User: The target is an N-acetyltransferase domain-containing protein.

Target sequence: MTALPHNASNSTPTMSDVQTDHWIDPLKDGTHVLIRPLEAKDREREFAFIKNLSSESRHFRFLCSITEPGNALMNQLMAVNSPQQMAYVALFMDGGHLIEIGVARYASAEGDTQCESAVVVADQWQNKGLGKRLMQHLIDAARLNGFESMMSMDSAVNTHMRGLALELGFDSHRDPLDATQVVYRLALN

Starting minibinder sequence: MRKITKENRNAIGLLRLELMANISYLYELIREAAKSGDEEEQRRLRRELSGVRRYFLGRIAALQ

Predicted starting complex, target first:
Amino acid sequence: MTALPHNASNSTPTMSDVQTDHWIDPLKDGTHVLIRPLEAKDREREFAFIKNLSSESRHFRFLCSITEPGNALMNQLMAVNSPQQMAYVALFMDGGHLIEIGVARYASAEGDTQCESAVVVADQWQNKGLGKRLMQHLIDAARLNGFESMMSMDSAVNTHMRGLALELGFDSHRDPLDATQVVYRLALN
Amino acid sequence: MRKITKENRNAIGLLRLELMANISYLYELIREAAKSGDEEEQRRLRRELSGVRRYFLGRIAALQ
């Protein structure tokens, strides 16, 4: 176990202890990516990540109004790194520049023992195990912050989310008030 | 399952980020209401949270 360095009780520091909040993770195709907490300096990367999702959606929907993310959305997404709001970003070095290719985040109210999570991976980076890597780091952070469970909801037809949830050990139940939705829950101990 | 287009996968990703931003904001408001002891506002905000989930997940389902 590597707790956050400031709160760890480890007896012998190692290079992994020094880098407990930063990881170089291999994907299934052998590509390596950097995963770490989202930081204020990532605002432009997060903006570009969201904008690329928007611009690609425009292609087939002439009736859709597609705009870049506004300041209110960006401010909310960047308000992270507290026990109640955490996010991890995946970064890939492309031509000397780090670009954001995925993000996993959770939120809760103060006093809640369950946090609510989501993960988003850029289309060209899907099916390489990145979502699992991001979620594993997020789950570890939620455990260290004392949550007893993590929850996510998704549409019952989302087979990608269902597969990921199974790999991560989430239980699932249809929402009793709306059978088109599934509640995924993971016990964190 | 029917094949989901690349454009729809990207739109779904954007909707998920928007959902999480709204959820995060509502959790922030719930924390504020709890500090002031306003139990009725906390209940109202938790109902709003449920409605926000249903709205965004419904939009996501329509793209699948």
């Amino acid at each position: 176990m590597t707790a956050l360095p400031h709160n760890a009780s480890n007896s012998t520091p190692t290079m992994s202890d020094v880098q407990t909040d930063h990881w170089i993770d291999p994907l299934k195709d052998g590509t390596h990516v950097l995963i770490r907490p989202l930081e204020a300096k990532d605002r432009e990367r997060e903006f570009a990540f969201i904008k690329n999702l928007s611009s690609e959606s425009r292609h087939f929907r002439f009736l859709c109004s597609i705009t870049e993310p506004g300041n209110a959305l960006m401010n909310q997404l960047m308000a992270v790194n507290s026990p109640q709001q955490m996010a991890y970003v995946a970064l890939f070095m492309d031509g000397g520049h780090l670009i954001e290719i995925g993000v996993a985040r959770y939120a809760s109210a103060e006093g809640d023992t369950q946090c609510e999570s989501a993960v988003v991976v850029a289309d060209q980076w899907q099916n390489k195990g990145l979502g699992k890597r991001l979620m594993q780091h997020l789950i570890d952070a939620a455990r260290l912050n004392g949550f007893e469970s993590m929850m996510s909801m998704d549409s019952a037809v989302n087979t990608h989310m269902r597969g990921l949830a199974l790999e991560l050990g989430f239980d699932s139940h249809r929402d009793p008030l709306d059978a088109t939705q599934v509640v995924y829950r993971l016990a964190l101990n | 399952m029917r094949k989901i287009t690349k454009e729809n996968r990207n739109a779904i990703g954007l909707l998920r980020l928007e959902l999480m931003a709204n959820i995060s904001y509502l959790y922030e408001l719930i924390r504020e209401a709890a500090k002031s002891g306003d139990e009725e506002e906390q209940r109202r905000l938790r109902r709003e949270l449920s409605g926000v989930r249903r709205y965004f997940l419904g939009r996501i389902a329509a793209l699948q």

Every structure and effect on binding discussed here is a computed prediction, presumably a reasonable guess but not a measurement.

What happens on changing binder leucine 57 to proline?

Model: This is predicted to destabilize the complex greatly. Leu57, in the binder's second helix, rests against target Met153, Asp154 and Gln181, while proline keeps only Gln181. Proline also lacks a backbone hydrogen-bond donor and probably strains the helix. New contacts from binder Arg9 and Arg54 do not compensate, so the starting design remains the parent sequence.

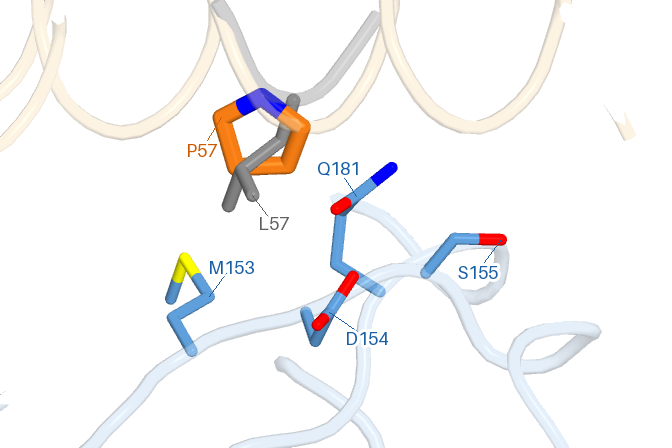
Leucine 57 to proline is shown with the old side chain in gray, the new one in orange, and target Met153, Asp154, Ser155 and Gln181 in blue. Dashes in these pictures mark polar contacts in a single prediction; the discussion ignores those that don't recur across predictions.

User: What about methionine 20 to glutamate?

Model: The substitution is predicted to be severely damaging. Met20, in the binder's first helix, lies across target strand residues Arg105, Tyr106 and Ala118, and also touches Ser117. The variant cannot be placed reliably on the target, perhaps because burying a charge here is costly.

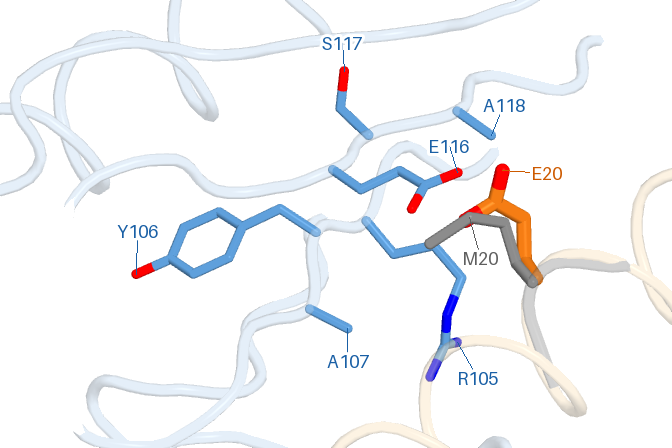
Methionine 20 to glutamate is overlaid on the parent pose beside target Arg105, Tyr106 and Ala118.

User: And arginine 9 to lysine?

Model: It is predicted to destabilize the complex. Either side chain forms a salt bridge from the first helix to target Asp123, but in the variant binder Lys6 loses contact with that aspartate. Arginine's broad, forked tip may organize this patch better.

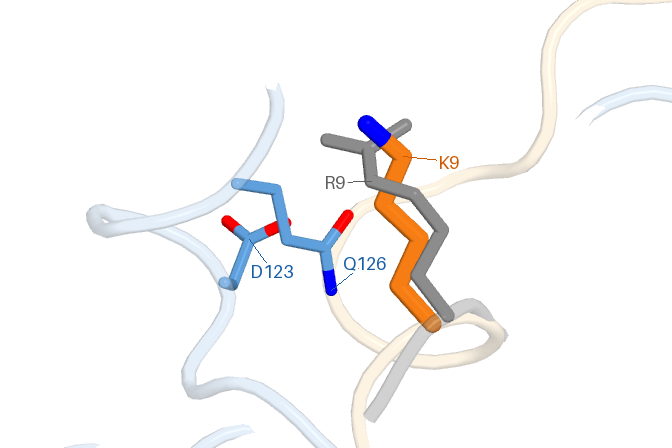
Arginine 9 to lysine appears with target Asp123 and Gln126.

User: How does methionine 20 to lysine fare?

Model: This variant is predicted to destabilize the complex severely. Methionine's fit against the target strands gives way to an uncertain binding arrangement. Since both charges fare badly, the site probably needs a nonpolar side chain.

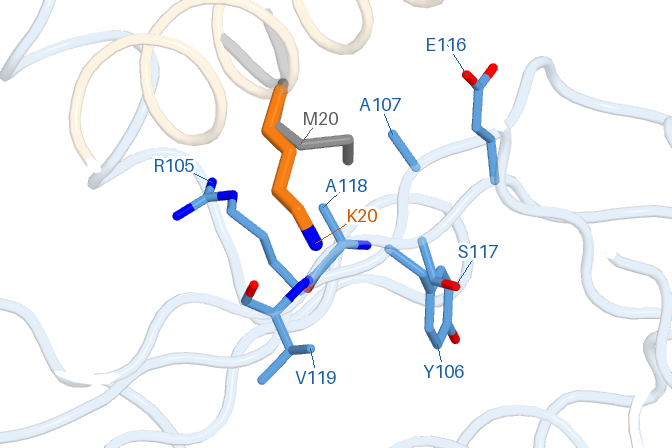
Methionine 20 to lysine is superimposed on the parent pose near target Arg105, Tyr106 and Ala118.

User: What does arginine 46 to phenylalanine do?

Model: It is predicted to be damaging. Arg46 reaches from the binder's second helix to form a salt bridge with target Asp112. The uncharged ring finds no lasting partner, and binder Ile30 also loses touch with target Ala109. This acidic stretch seems to favor a positive neighbor.

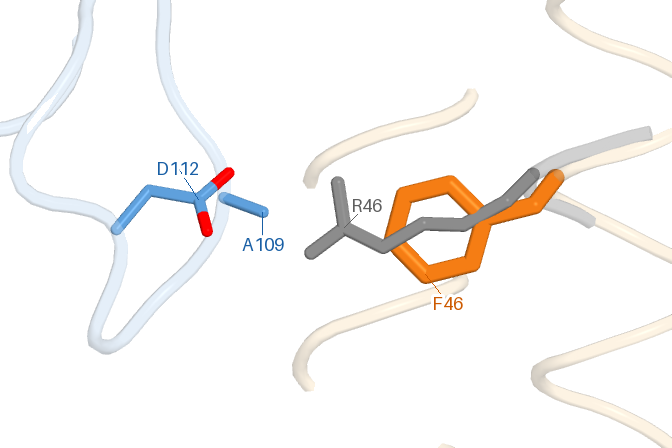
Arginine 46 to phenylalanine is drawn with target Ala109 and Asp112.

User: What about tyrosine 27 to asparagine?

Model: That is predicted to be highly damaging. Tyr27, on the binder's first helix, covers target Ala107, Ser108 and Ala109 and hydrogen-bonds to Glu116. With asparagine, no dependable placement emerges. It can form hydrogen bonds, but is presumably too short to supply the ring's surface and reach.

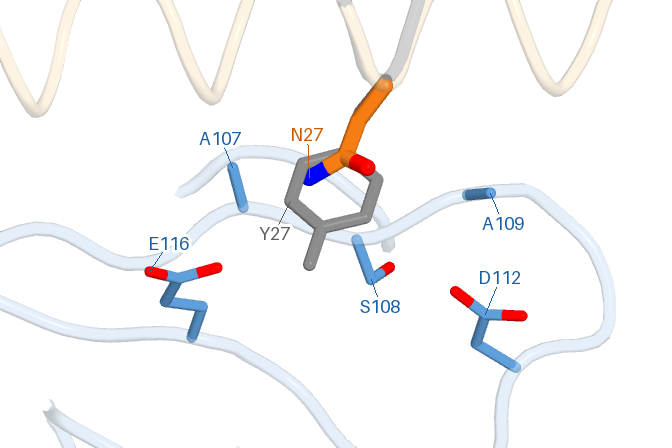
Tyrosine 27 to asparagine is laid onto the parent pose by target Ala107, Ser108, Ala109 and Glu116.

User: Suppose arginine 31 to glutamate is combined with arginine 53 to asparagine?

Model: Together they are predicted to destabilize the complex greatly. In the first helix, binder Arg31 touches target Gln84, Ala109 and Glu110 and hydrogen-bonds to the Ser108 backbone. In the second, binder Arg53 forms a salt bridge with target Glu116. The variant's position is uncertain. Losing positive charge beside these glutamates is a plausible cause, though neither substitution can be blamed individually.

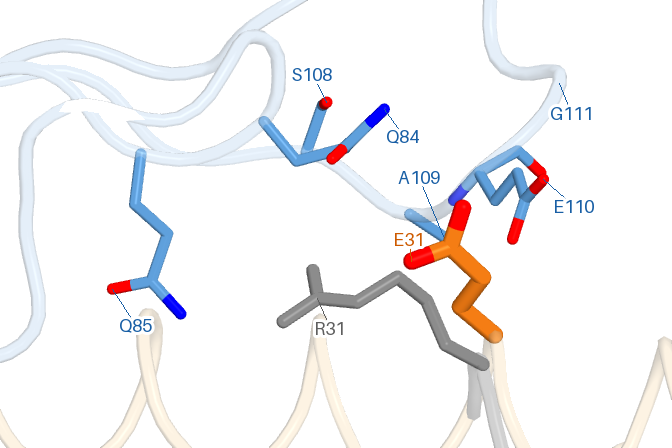
Arginine 31 to glutamate is overlaid on the parent pose with target Gln84, Ser108, Ala109 and Glu110.

User: And lysine 6 to glutamate with arginine 9 to glutamine?

Model: The pair is predicted to be damaging. Both original side chains meet target Asp123. Binder Glu6 now puts a like charge beside it, while Gln9 only grazes it and makes no salt bridge. Binder Ser24 and Arg53 also lose some packing. The poorer charge match probably matters, but each substitution's share is unknown.

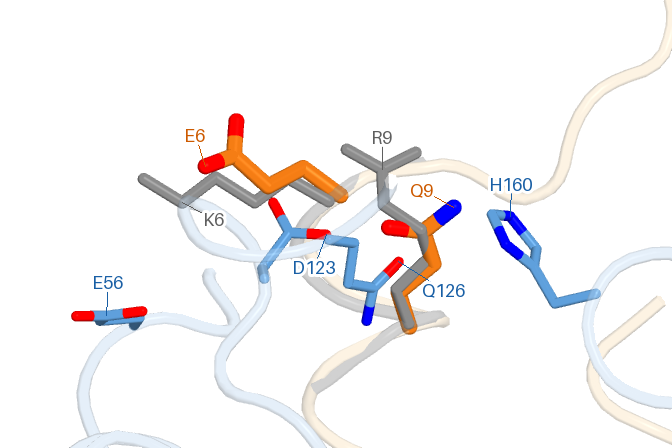
Lysine 6 to glutamate and arginine 9 to glutamine are shown with target Glu56, Asp123, Gln126 and His160.

User: What happens with tyrosine 25 to glutamate?

Model: It is predicted to stabilize the complex, and this variant becomes the parent sequence. In the first helix, both tyrosine and glutamate lean on target Gln76, so the contacts do not explain the gain. A smaller, polar, helix-friendly side chain may simply suit the position.

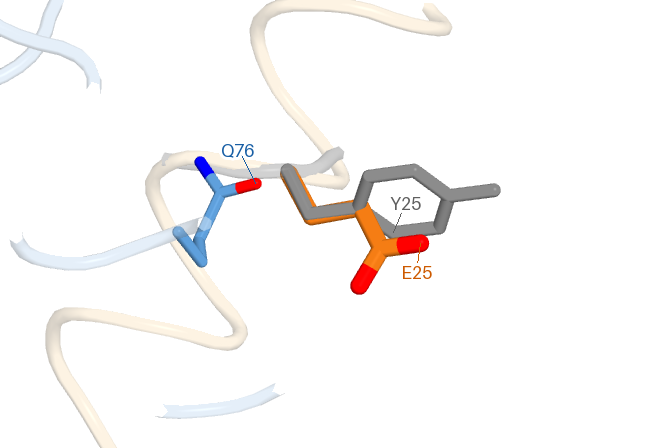
Tyrosine 25 to glutamate appears beside target Gln76.

User: What about tyrosine 27 to threonine plus isoleucine 30 to tyrosine?

Model: This combination is predicted to be severely damaging. In the parent sequence, binder Tyr27 spans target Ala107 to Ala109 and hydrogen-bonds to Glu116, while binder Ile30, a helical turn away, touches Ala109. The variant has no trustworthy docking arrangement. That fits the earlier result of removing Tyr27, although the new tyrosine could also contribute.

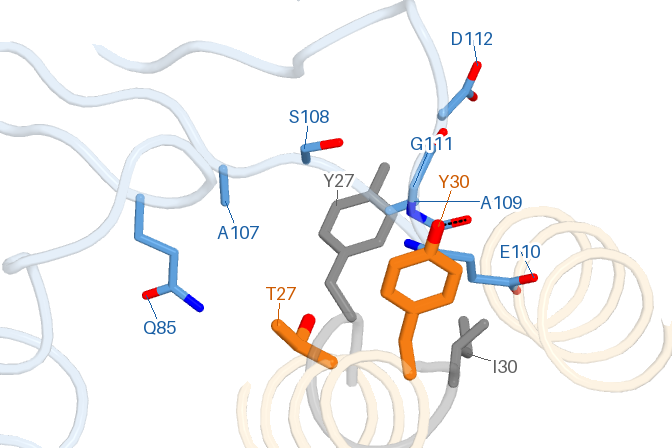
Tyrosine 27 to threonine and isoleucine 30 to tyrosine are drawn with target Ala107, Ser108, Ala109 and Glu110.

User: How does methionine 20 to phenylalanine fare?

Model: The substitution is predicted to be advantageous and joins the parent sequence. Phe20 keeps methionine's contacts with target Arg105, Tyr106, Ser117 and Ala118 and adds Ala107. Binder Ser24 and Glu28 gain hydrogen bonds to target Gln76, while binder Glu7 leaves target Phe60. A flat, nonpolar ring probably covers the strands well without the burial cost of glutamate or lysine.

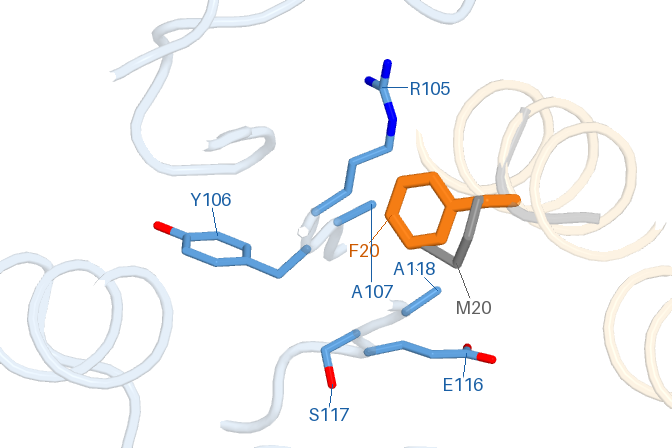
Methionine 20 to phenylalanine is shown with target Arg105, Tyr106, Ala107 and Ala118.

User: And asparagine 22 to alanine with serine 24 to alanine?

Model: These first-helix substitutions are predicted to stabilize the complex, and both are carried forward. Position 22 has no persistent target contact before or after. Ala24 gives up serine's hydrogen bond to target Gln76 and only brushes the surface. Binder Ile30 and Arg46 now engage target Glu110, the latter through a salt bridge, while binder Phe20, Glu25 and Tyr27 shed some packing. Alanine's preference for helices may help, but neither substitution can be credited alone.

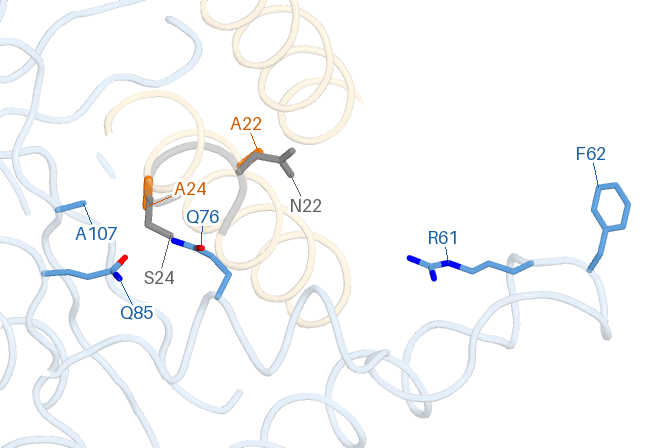
Asparagine 22 to alanine and serine 24 to alanine appear with target Arg61, Phe62, Gln76, Gln85 and Ala107.

User: What do asparagine 10 to aspartate and glutamate 18 to methionine do together?

Model: They are predicted to be tolerated, with no clear gain, so the parent sequence stays. In the first helix, Asp10 keeps asparagine's contact with target Leu53, loses Glu56 and sits near the like-charged Asp123. Position 18 touches target Leu73 either way. Binder Leu17 loses target Phe49, while binder Arg46 adds packing against target Glu110. The effects may be small or may cancel.

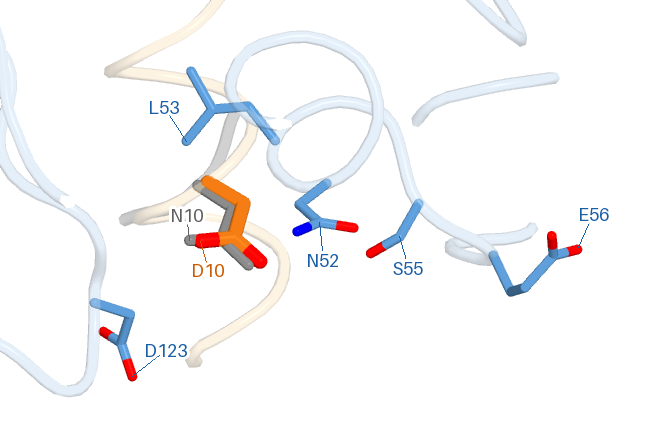
Asparagine 10 to aspartate is drawn with target Leu53, Glu56 and Asp123.

User: What about arginine 16 to histidine?

Model: Histidine is predicted to destabilize the complex. From the first helix, binder Arg16 lies against target Val120 and forms a salt bridge with Asp154. His16 offers only a hydrogen bond to Asp154, presumably because it is shorter and mostly neutral. Binder Ile30 and Arg46 also disengage from target Glu110, and packing regained nearby does not offset the losses.

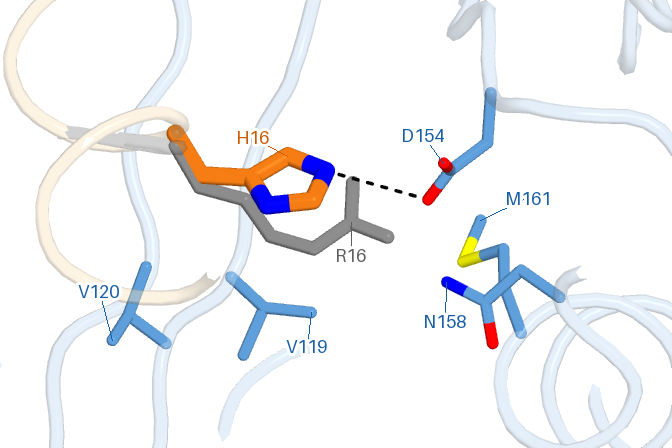
Arginine 16 to histidine is shown near target Val120 and Asp154.

User: And leucine 17 to tryptophan?

Model: This variant is predicted to be highly damaging. Leu17, midway along the binder's first helix, nestles against target Phe49, Ile50 and Val120. Tryptophan keeps these and also reaches Leu77, Val103, Arg105, Ala118 and Val119. However, binder Lys6, Ala21 and Ile30 lose their contacts with target Asp123, Leu77 and Glu110, respectively. The bulky ring may wedge the helix out of position, so touching more residues need not mean a better fit.

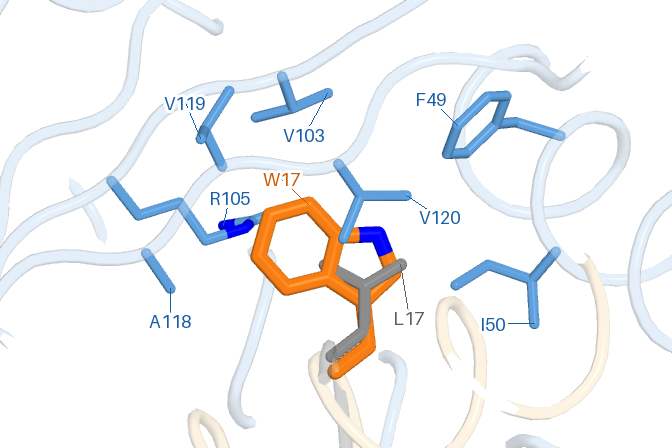
Leucine 17 to tryptophan appears among target Phe49, Ile50, Val103, Arg105 and Val120.

User: What happens with glutamate 7 to glutamine?

Model: It is predicted to be tolerated, leaving the complex about as stable, and is not adopted. Near the start of the first helix, either side chain only skims target Glu56 and Ser57, which probably explains why the charge matters little.

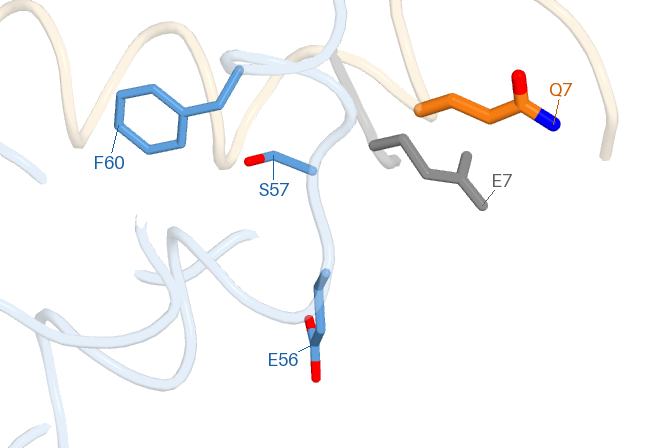
Glutamate 7 to glutamine is drawn with target Glu56, Ser57 and Phe60.

User: How does glutamine 64 to arginine fare?

Model: It is predicted to destabilize the complex. Gln64, at the binder's tail, touches target Asn158, and arginine keeps that contact and adds a hydrogen bond. Elsewhere, binder Ala24, Tyr27 and Ile30 gain packing, but Ile30 and Arg46 lose target Glu110. That distant shift may outweigh the new bond, as the local contacts do not explain the result.

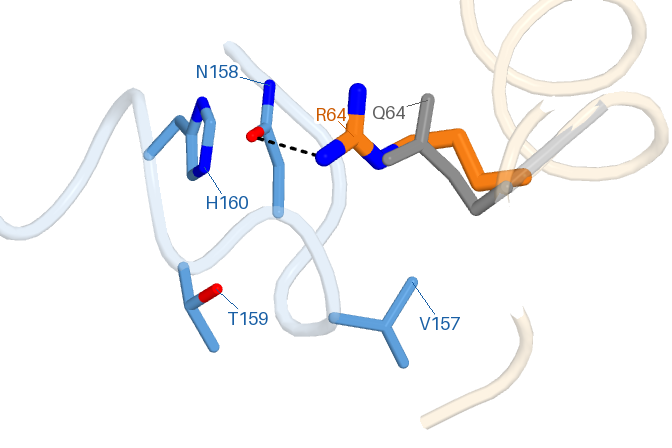
Glutamine 64 to arginine is shown with target Val157, Asn158, Thr159 and His160.

User: Which design comes out best overall?

Model: It carries methionine 20 to phenylalanine, asparagine 22 to alanine, serine 24 to alanine and tyrosine 25 to glutamate. Together these are predicted to stabilize the complex greatly relative to the start, and the interface is modelled with confidence.

Final sequence: MRKITKENRNAIGLLRLELFAAIAELYELIREAAKSGDEEEQRRLRRELSGVRRYFLGRIAALQ

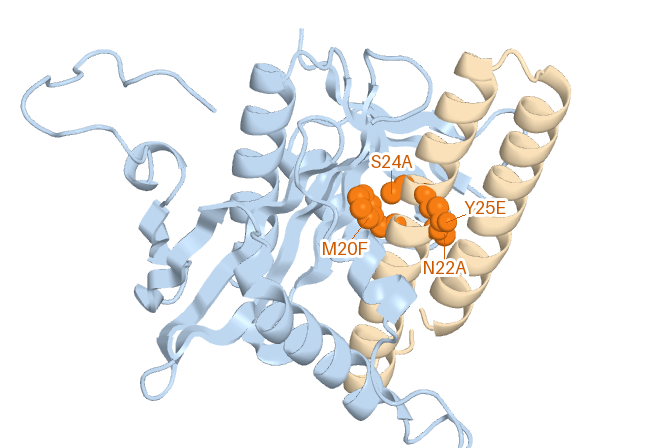
The whole final complex shows the target in pale blue, the binder in pale orange, and side chains that differ from the start as orange spheres.

User: What does this target want from a binder?

Model: The predictions favor a first helix with a well-fitted nonpolar center. That means leucine at 17 against target Phe49, Ile50 and Val120, and phenylalanine at 20 over the strands around target Tyr106 and Ala118. Tyrosine at 27 combines a broad ring with a hydrogen bond to target Glu116. On the second helix, leucine at 57 covers target Met153, Asp154 and Gln181.

Around that center, they favor arginines facing acidic residues: binder Arg9, Arg16, Arg46, Arg53 and Arg54 pair with target Asp123, Asp154, Glu110, Glu116 and Asp178, respectively, while binder Arg31 bonds to the target backbone at Ser108 and Ala109. Of these, only positions 9, 16 and 46 are supported by single substitutions. Glutamate is preferred to tyrosine at binder position 25, alanines at 22 and 24 are favored as a pair, and position 7 accepts glutamate or glutamine.

The predictions argue against a charge at binder position 20, tryptophan at 17, small replacements for tyrosine at 27, proline at 57, arginine at 64, and giving up the arginines that meet the target's acidic patches.